The target was 6,7-dimethyl-8-ribityllumazine synthase from Pseudomonadota.

Target sequence: MPSLRVAFIKANWHADIVSQAESGFRQELDSQQVEYTVDSWDVPGAFEMPLLAQRLAKSGSYDAIVCAALVVDGGIYRHDFVAQAVVSGLMQAQLATEVPMFSSL

Starting minibinder sequence: SRRRLVNRLIKITSKGLYRGAINILRRLRRKYRRRGDYEKVEIAEELLELAEEYYDILDGYDDDEDIDEFFEKYDADEIAQDIQQALLRLQQ

Predicted complex (target, then binder):
């Protein structure tokens, strides 16, 4: 059975929380008794995720892209627009590349 | 088959995200209990109940079952939005 190849993209805001999401994901993969690789990728924030996800998907190197970020109200009154834009961008990237893309938050 | 491989990828990835969310939420609940911030404890508990329920539903699917039923029957996109909104409240 071929190894499952995953790109895990993390936004660096609240990195302690985001790293726990990656740990949970790896725990689930370990429980599936499959060979896998997970490559971790860092972006400055959630807004940068859709472009990287699309480029990684187009590379042909991955079977799935997983994105983890927290969208925070840090003096920017448009945090809900950022979340909506990221989800929409990931959906567009998934449709353009046919690589499954999943987001936490 | 390719169909079975894709279904397995979707299942593993979805379960992994819920497990990650559960781990975060348990840590946050413990943090807020120590602080006496019971409003945030309640938010974390609501999110945990939701995430654990959906993890258990996903866990009930066999490796070769089509999990599109999960996304259609349980409004998975709406649940993801609910989790995100509750996490935003939790951070305020």
């Amino acid at each position: 059975m071929p190894s499952l190849r995953v790109a895990f993209i993390k936004a660096n805001w609240h990195a302690d929380i985001v790293s726990q999401a990656e740990s949970g994901f790896r725990q689930e993969l370990d429980s599936q008794q499959v060979e896998y690789t997970v490559d971790s990728w860092d972006v400055p924030g959630a807004f940068e995720m859709p472009l990287l996800a699309q480029r990684l998907a187009k590379s042909g190197s991955y079977d799935a892209i997983v994105c983890a970020a927290l969208v925070v109200d840090g003096g920017i009154y448009r945090h809900d627009f950022v979340a909506q834009a990221v989800v929409s961008g990931l959906m567009q990237a998934q449709l353009a590349t046919e690589v499954p893309m999943f987001s936490s938050l | 088959s390719r169909r079975r491989l894709v279904n397995r990828l979707i299942k593993i990835t979805s379960k992994g995200l819920y497990r990650g969310a559960i781990n975060i939420l348990r840590r946050l609940r413990r943090k807020y209990r120590r602080r006496g911030d019971y409003e945030k404890v309640e938010i974390a508990e609501e999110l945990l109940e939701l995430a654990e329920e959906y993890y258990d539903i996903l866990d009930g699917y066999d490796d070769d079952e089509d999990i599109d039923e999960f996304f259609e029957k349980y409004d998975a996109d709406e649940i993801a939005q609910d989790i995100q909104q509750a996490l935003l409240r939790l951070q305020q």

All structures and effects on binding described here were predicted by computation, not measured at the bench.

The first step, I12L, altered an isoleucine in the binder's helix 1 that rested against target L29 and Q32. Carrying I12L, the binder was predicted to bind worse than its parent, the starting design, which was retained. The variant could not be placed reliably. Since the two residues are equal in size, the branching of the side chain may have mattered.

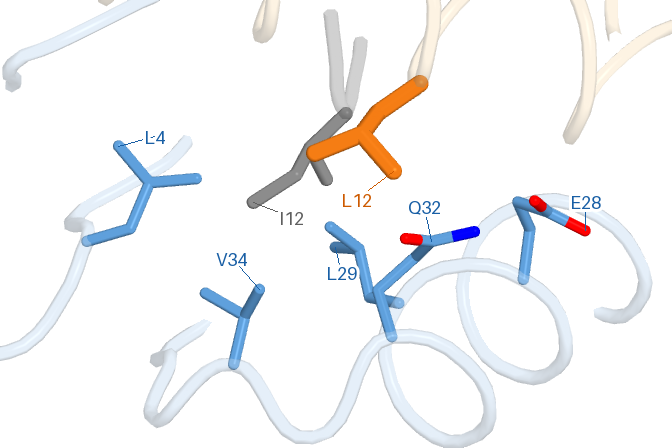
The I12L swap near target L29 and Q32, with the old side chain in gray, the new in orange and target residues in blue. Only one of the repeated predictions is pictured each time, with dashes for its possible hydrogen bonds; the discussion ignores those that don't recur across predictions.

The next step combined G16Y, D63E and Q92M. G16 in helix 1 grazed target G24, F25 and E28; of the loop residues, D63 brushed target Q32 and Q92 had no regular partner. In this variant, the binder's modelled hold was far weaker, and the swaps were dropped. No dependable pose emerged. Tyrosine may have crowded the close approach at position 16, though it was not tested alone.

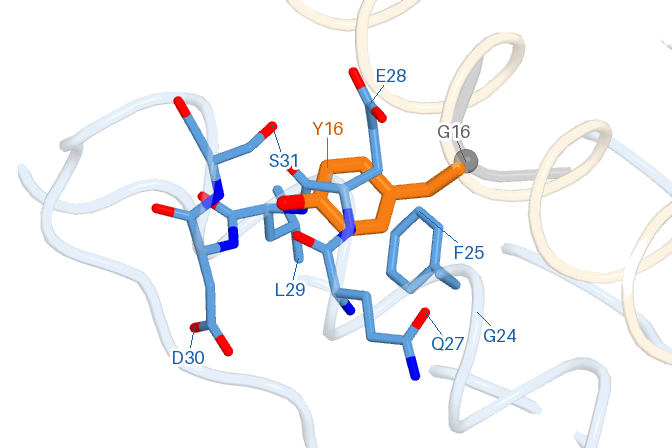
G16Y near target G24, F25 and E28, with the variant laid onto the parent's pose.

R19N and G20H changed neighbours in helix 1. R19 lay against target G24 and Q27 and formed a salt bridge with E28, while G20 skimmed target Q20, A21 and G24. The variant was expected to bind far less avidly than the parent and was set aside. Its placement was uncertain; lost charge, added bulk or both could have been responsible.

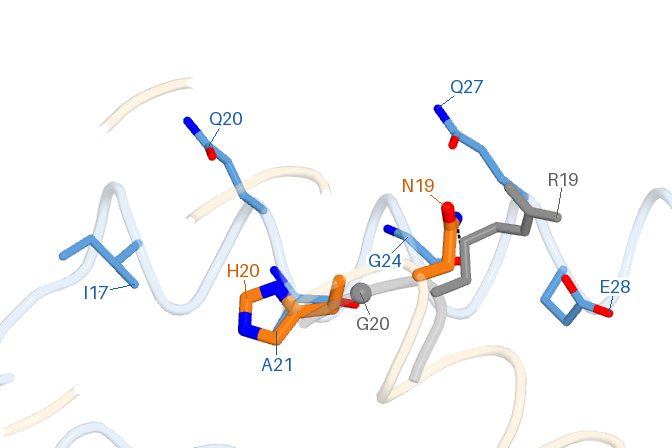
G20H and R19N beside target Q20, A21, G24, Q27 and E28.

R2Y in helix 1 came with L87I in helix 4. R2 had only faint contact with target E98, and L87 had no lasting contact. Carrying both swaps, the computed complex appeared far more stable, and this design became the parent. Y2 met target P100, while binder I87, Q84 and L88 gathered on target I17. Better nonpolar packing was the likely cause, but neither swap could be credited alone.

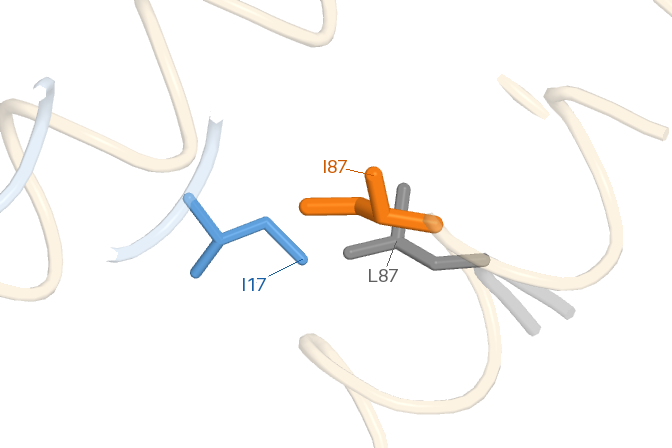
L87I beside target I17, with the old binder laid onto the new pose.

I87T then replaced the isoleucine lying on target I17. Introduced into the binder, it gave a predicted affinity that was severely compromised, so I87 stayed. The variant had no convincing pose. Threonine keeps the branching but is smaller and polar, which suggested that this site needed a well-fitted hydrocarbon.

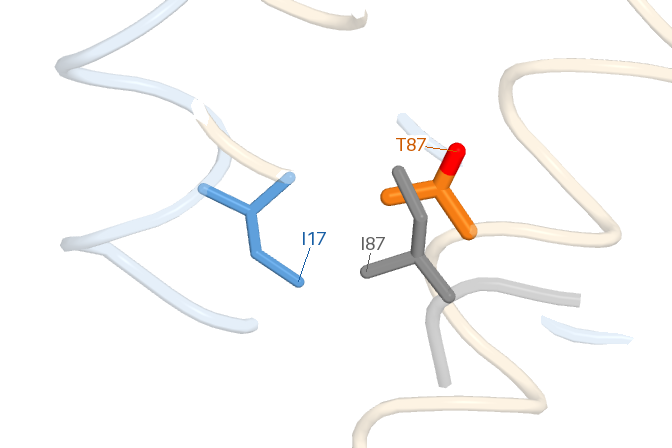
I87T next to target I17.

L5F changed a helix 1 leucine that only just reached target L4. Engineered into the parent, it tightened predicted binding and was carried forward. F5 lay against both L4 and P100 of the target, its broad ring apparently spanning a patch that leucine could not cover.

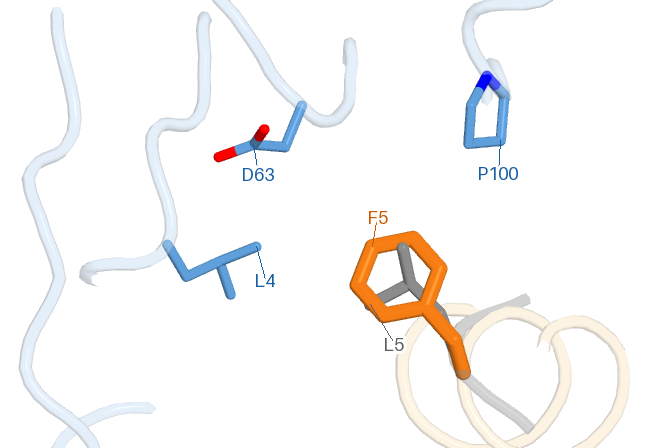
L5F among target L4, D63 and P100.

G16M and L17K were made together in helix 1. G16 lightly touched target Q20, A21, G24, F25 and E28, and L17 leaned on target S104. Carrying the pair, the binder was predicted to bind far worse, and the parent stood. M16 reached target F8, G24, F25 and V66, and K17 stayed on S104, but binder L9 and I12 lost target A64 and L29, respectively. Methionine may have disturbed the seating of the helix, or lysine may have been costly to bury.

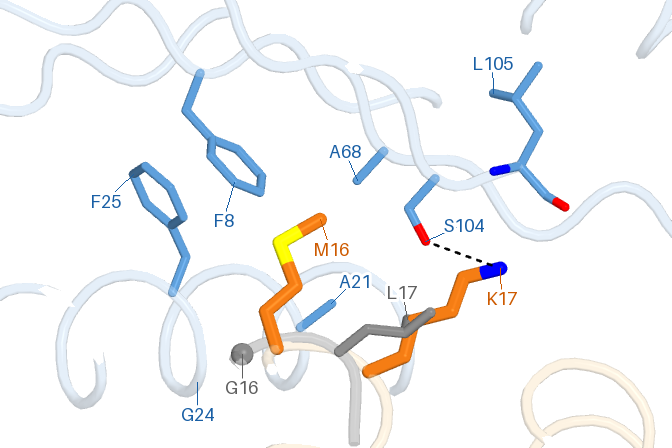
G16M and L17K with target F8, G24, F25 and S104.

Another step joined K15E, Q84M and L88H. K15 in helix 1 formed a salt bridge with target E28; in helix 4, Q84 touched target I17 and L88 touched target I17 and L70. In this variant, the computed hold was much weaker, and nothing was kept. E15 put a negative charge beside target E28, M84 merely brushed target I17 and L70, and H88 lay on target L70 and V72. The salt bridge from binder R27 to target D16 also disappeared. Repulsion and poorer packing probably both contributed.

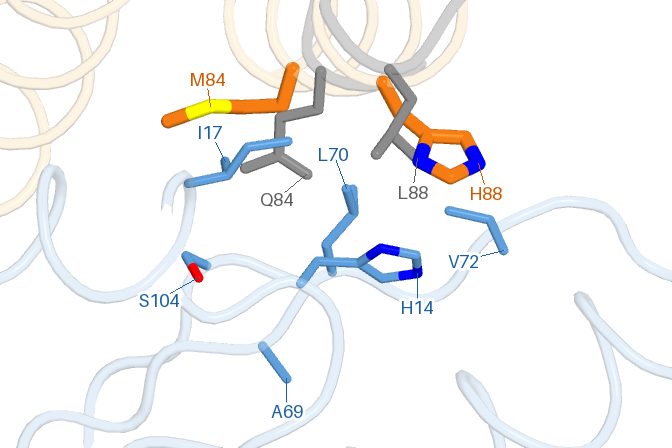
L88H and Q84M near target I17, L70 and V72.

F5L and I24T followed, both in helix 1. F5 covered target L4 and P100, and I24 sat against target D16, I17 and Q20. The variant was expected to bind less avidly than the parent and was discarded. L5 scarcely reached target L4, and T24 scarcely reached target Q20. Undoing L5F could account for the decline, leaving the share of I24T unknown.

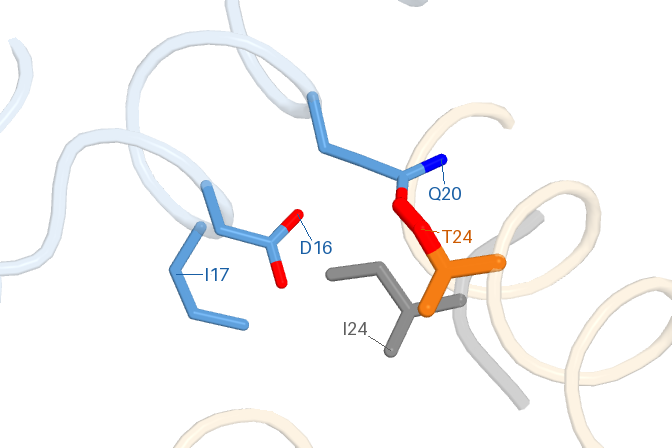
I24T facing target D16, I17 and Q20.

G20Q, N23M and I24A altered the part of helix 1 facing target Q20, which G20 grazed, N23 hydrogen-bonded to, and I24 contacted along with target D16 and I17. Carrying these swaps, the modelled complex appeared far less stable, and the parent was retained. Without a reliable pose, crowding at position 20, a missing hydrogen bond and reduced packing all remained possible causes.

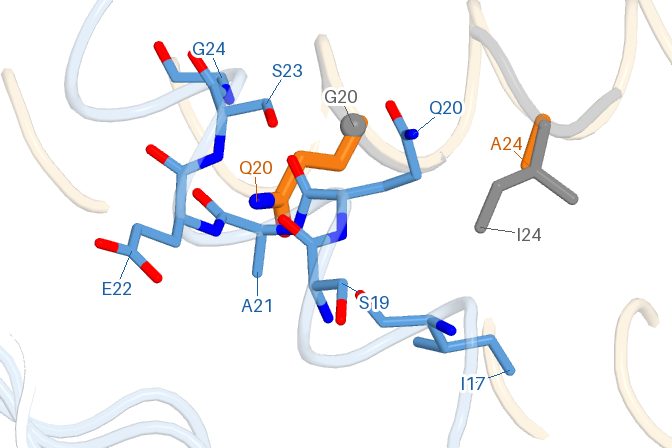
G20Q and I24A near target I17, Q20 and A21, with the variant laid onto the parent's pose.

G20S was paired with Q81Y. G20 lay close to target Q20, A21 and G24, and Q81 in helix 4 hydrogen-bonded to target H79. Introduced into the binder, the pair compromised predicted affinity and was not adopted. S20 pressed on target Q20, which lost its hydrogen bond to binder N23, while Y81 both bonded to and lay against target H79. Binder Q84 also left target I17. Even serine may have been too large at position 20, although Q81Y could have contributed.

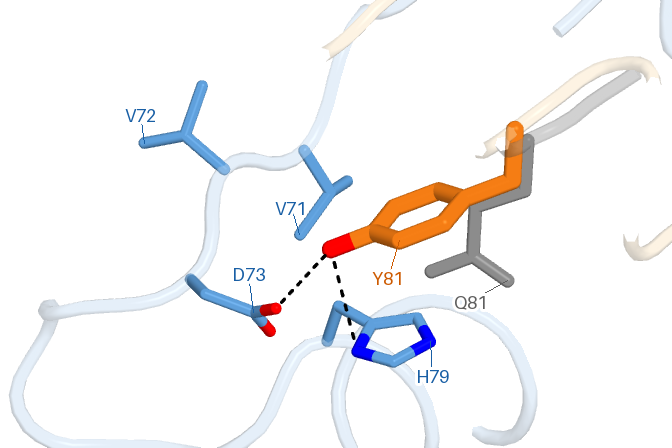
Q81Y beside target V71, V72, D73 and H79.

T13I and I24T changed helix 1 residues, T13 touching target F102 and I24 touching target D16, I17 and Q20. Engineered into the parent, they loosened computed binding and were dropped. I13 reached target F25, V66 and F102, but the binder shifted, T24 moved to target L70, and hydrogen bonds to target Q20 and H79 were lost. Losing I24 may have outweighed any benefit at position 13, or I13 may itself have displaced the helix.

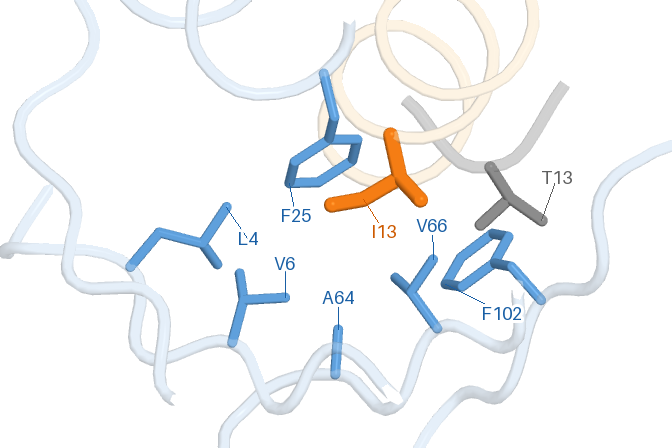
T13I among target F25, V66 and F102, with the old binder laid onto the new pose.

R27Q replaced the helix 1 arginine that paired with target D16. Carrying R27Q, the binder was predicted to bind far worse than the parent, so the arginine stayed. The glutamine only brushed target Q20, and binder L88 lost target I17. A shorter, neutral side chain apparently could not substitute for the salt bridge.

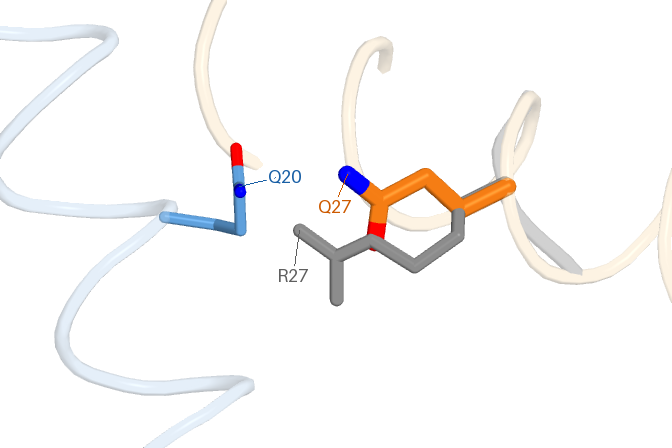
R27Q near target Q20, with the old binder laid onto the new pose.

I10R, T13V and A80Y came together. I10 and T13 in helix 1 both rested on target F102, while A80 in helix 4 had no steady partner. In this variant, the binder's modelled hold was stronger, and it became the parent. R10 stayed on target F102, V13 met target F25, V66 and F102, and Y80 reached target S104. Binder V6 also settled on target P100 and F102. Valine has a methyl in place of threonine's hydroxyl, plausibly suiting this nonpolar patch, but its contribution was not isolated.

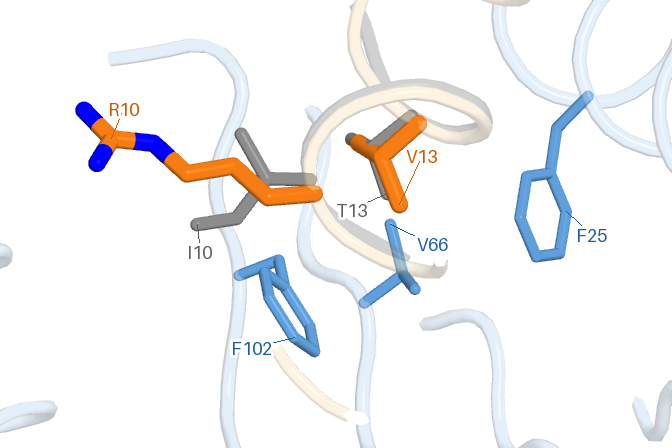
T13V and I10R with target F25, V66 and F102.

Q84V changed a helix 4 glutamine that by now only skimmed target I17 and L70. The variant was expected to bind more avidly than the parent and replaced it. V84 packed against target I17, although binder L88 lost target H14 and V72, and binder Q85 lost a hydrogen bond to the backbone of target V71. A compact hydrocarbon probably matched I17 better than a flexible amide did.

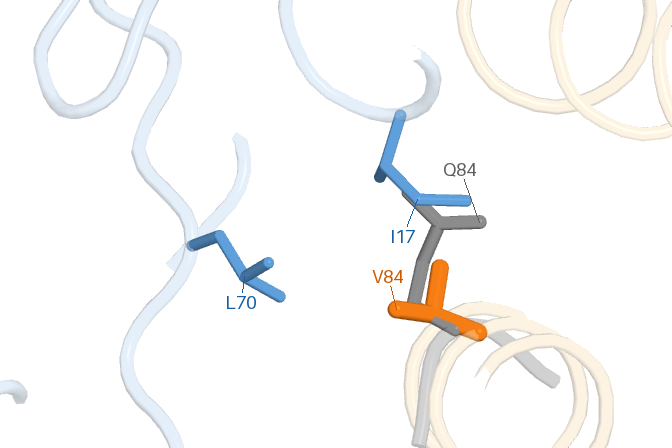
Q84V beside target I17 and L70.

F5Y added a hydroxyl to the ring lying on target L4 and P100. Carrying F5Y, the predicted complex appeared less stable, and phenylalanine was kept. Y5 still touched target L4 and hydrogen-bonded to the backbone of target D63, but it left P100. The new bond seemingly did not repay the lost packing.

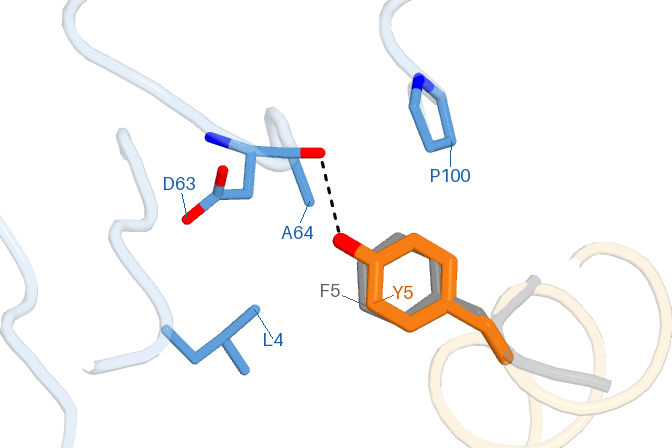
F5Y among target L4, D63, A64 and P100.

F5L and R27L replaced the ring on target L4 and P100 and the arginine paired with target D16. Introduced into the binder, they lowered the computed affinity, and the parent stood. L5 hardly met target L4, and L27 found no regular partner. New contacts, from binder Y2 to target P100 and binder Q91 to target D16, apparently did not make up for the ring and the salt bridge.

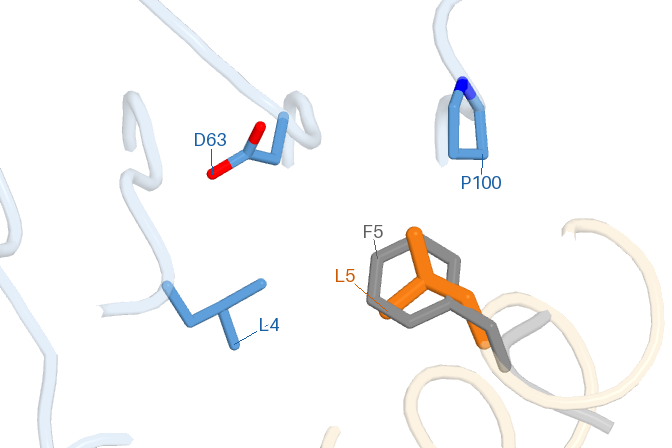
F5L near target L4, D63 and P100.

K15Y changed the lysine that lay against target E28 and paired with its charge. Engineered into the parent, it greatly loosened predicted binding and was rejected. Y15 still touched target E28 but made no salt bridge, and binder L17 lost target A21. Together with the step containing K15E, this pointed to positive charge as the important property at position 15.

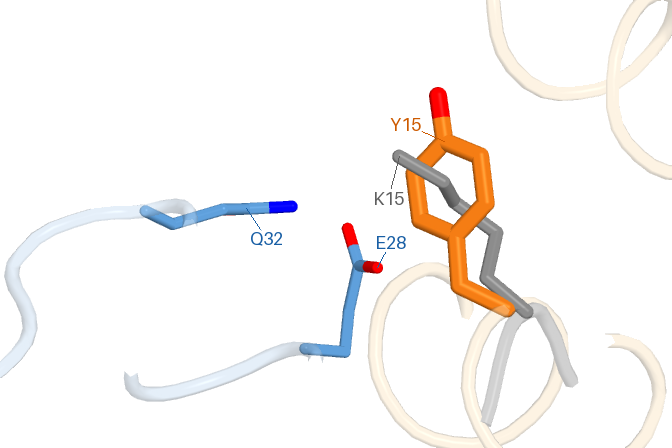
K15Y beside target E28 and Q32.

N23Q was combined with E65I. N23 in helix 1 hydrogen-bonded to target Q20 and Q27, while E65 lay in a binder loop without lasting target contact. Carrying both, the binder was predicted to bind worse, and the parent was kept. Q23 bonded only to target Q27, I65 found no partner, and binder L17 lost target A21. The longer amide may have been poorly placed to bridge the target's glutamines, though an effect of the loop swap could not be excluded.

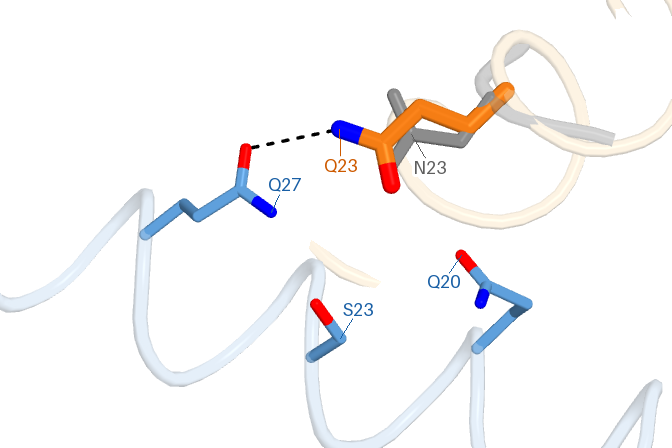
N23Q with target Q20, S23 and Q27.

The best design overall carried R2Y, L5F, I10R, T13V, A80Y, Q84V and L87I, and was predicted to bind far better than the start, with a confidently modelled interface.

Its sequence was: SYRRFVNRLRKIVSKGLYRGAINILRRLRRKYRRRGDYEKVEIAEELLELAEEYYDILDGYDDDEDIDEFFEKYDADEIYQDIVQAILRLQQ

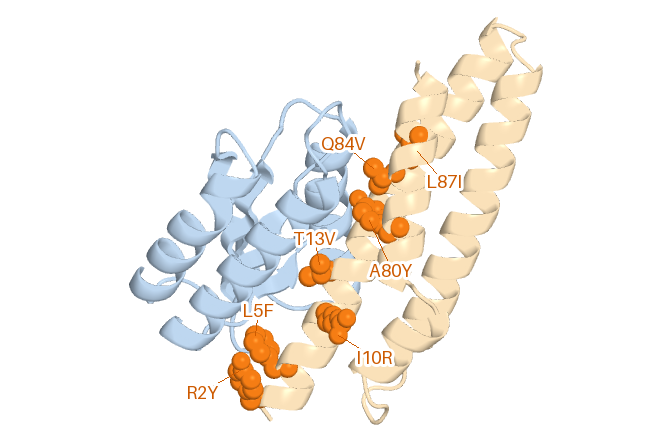
The whole final complex, with the target in pale blue, the binder in pale orange and side chains that differ from the start as orange spheres.

The predictions favored a binder whose helix 1 carried most of the interface. Its nonpolar face did best with phenylalanine at position 5 on target L4 and P100, and isoleucine at 12 against target L29 and Q32. Valine at 13 on target F25, V66 and F102 and isoleucine at 24 by target I17 were also favored, though judged only in combined swaps. Its polar contacts called for positive charges, K15 and R19 for target E28 and R27 for target D16, with the short amide of N23 between target Q20 and Q27. On helix 4, the models preferred branched hydrocarbons, V84 and I87, near target I17.

The predictions disfavored removing those positive charges or introducing a hydroxyl at binder position 5 or 87. Every variant that replaced binder G16 or G20 also fared worse, always alongside other swaps, suggesting that the helix needed glycine where it passed close to target G24.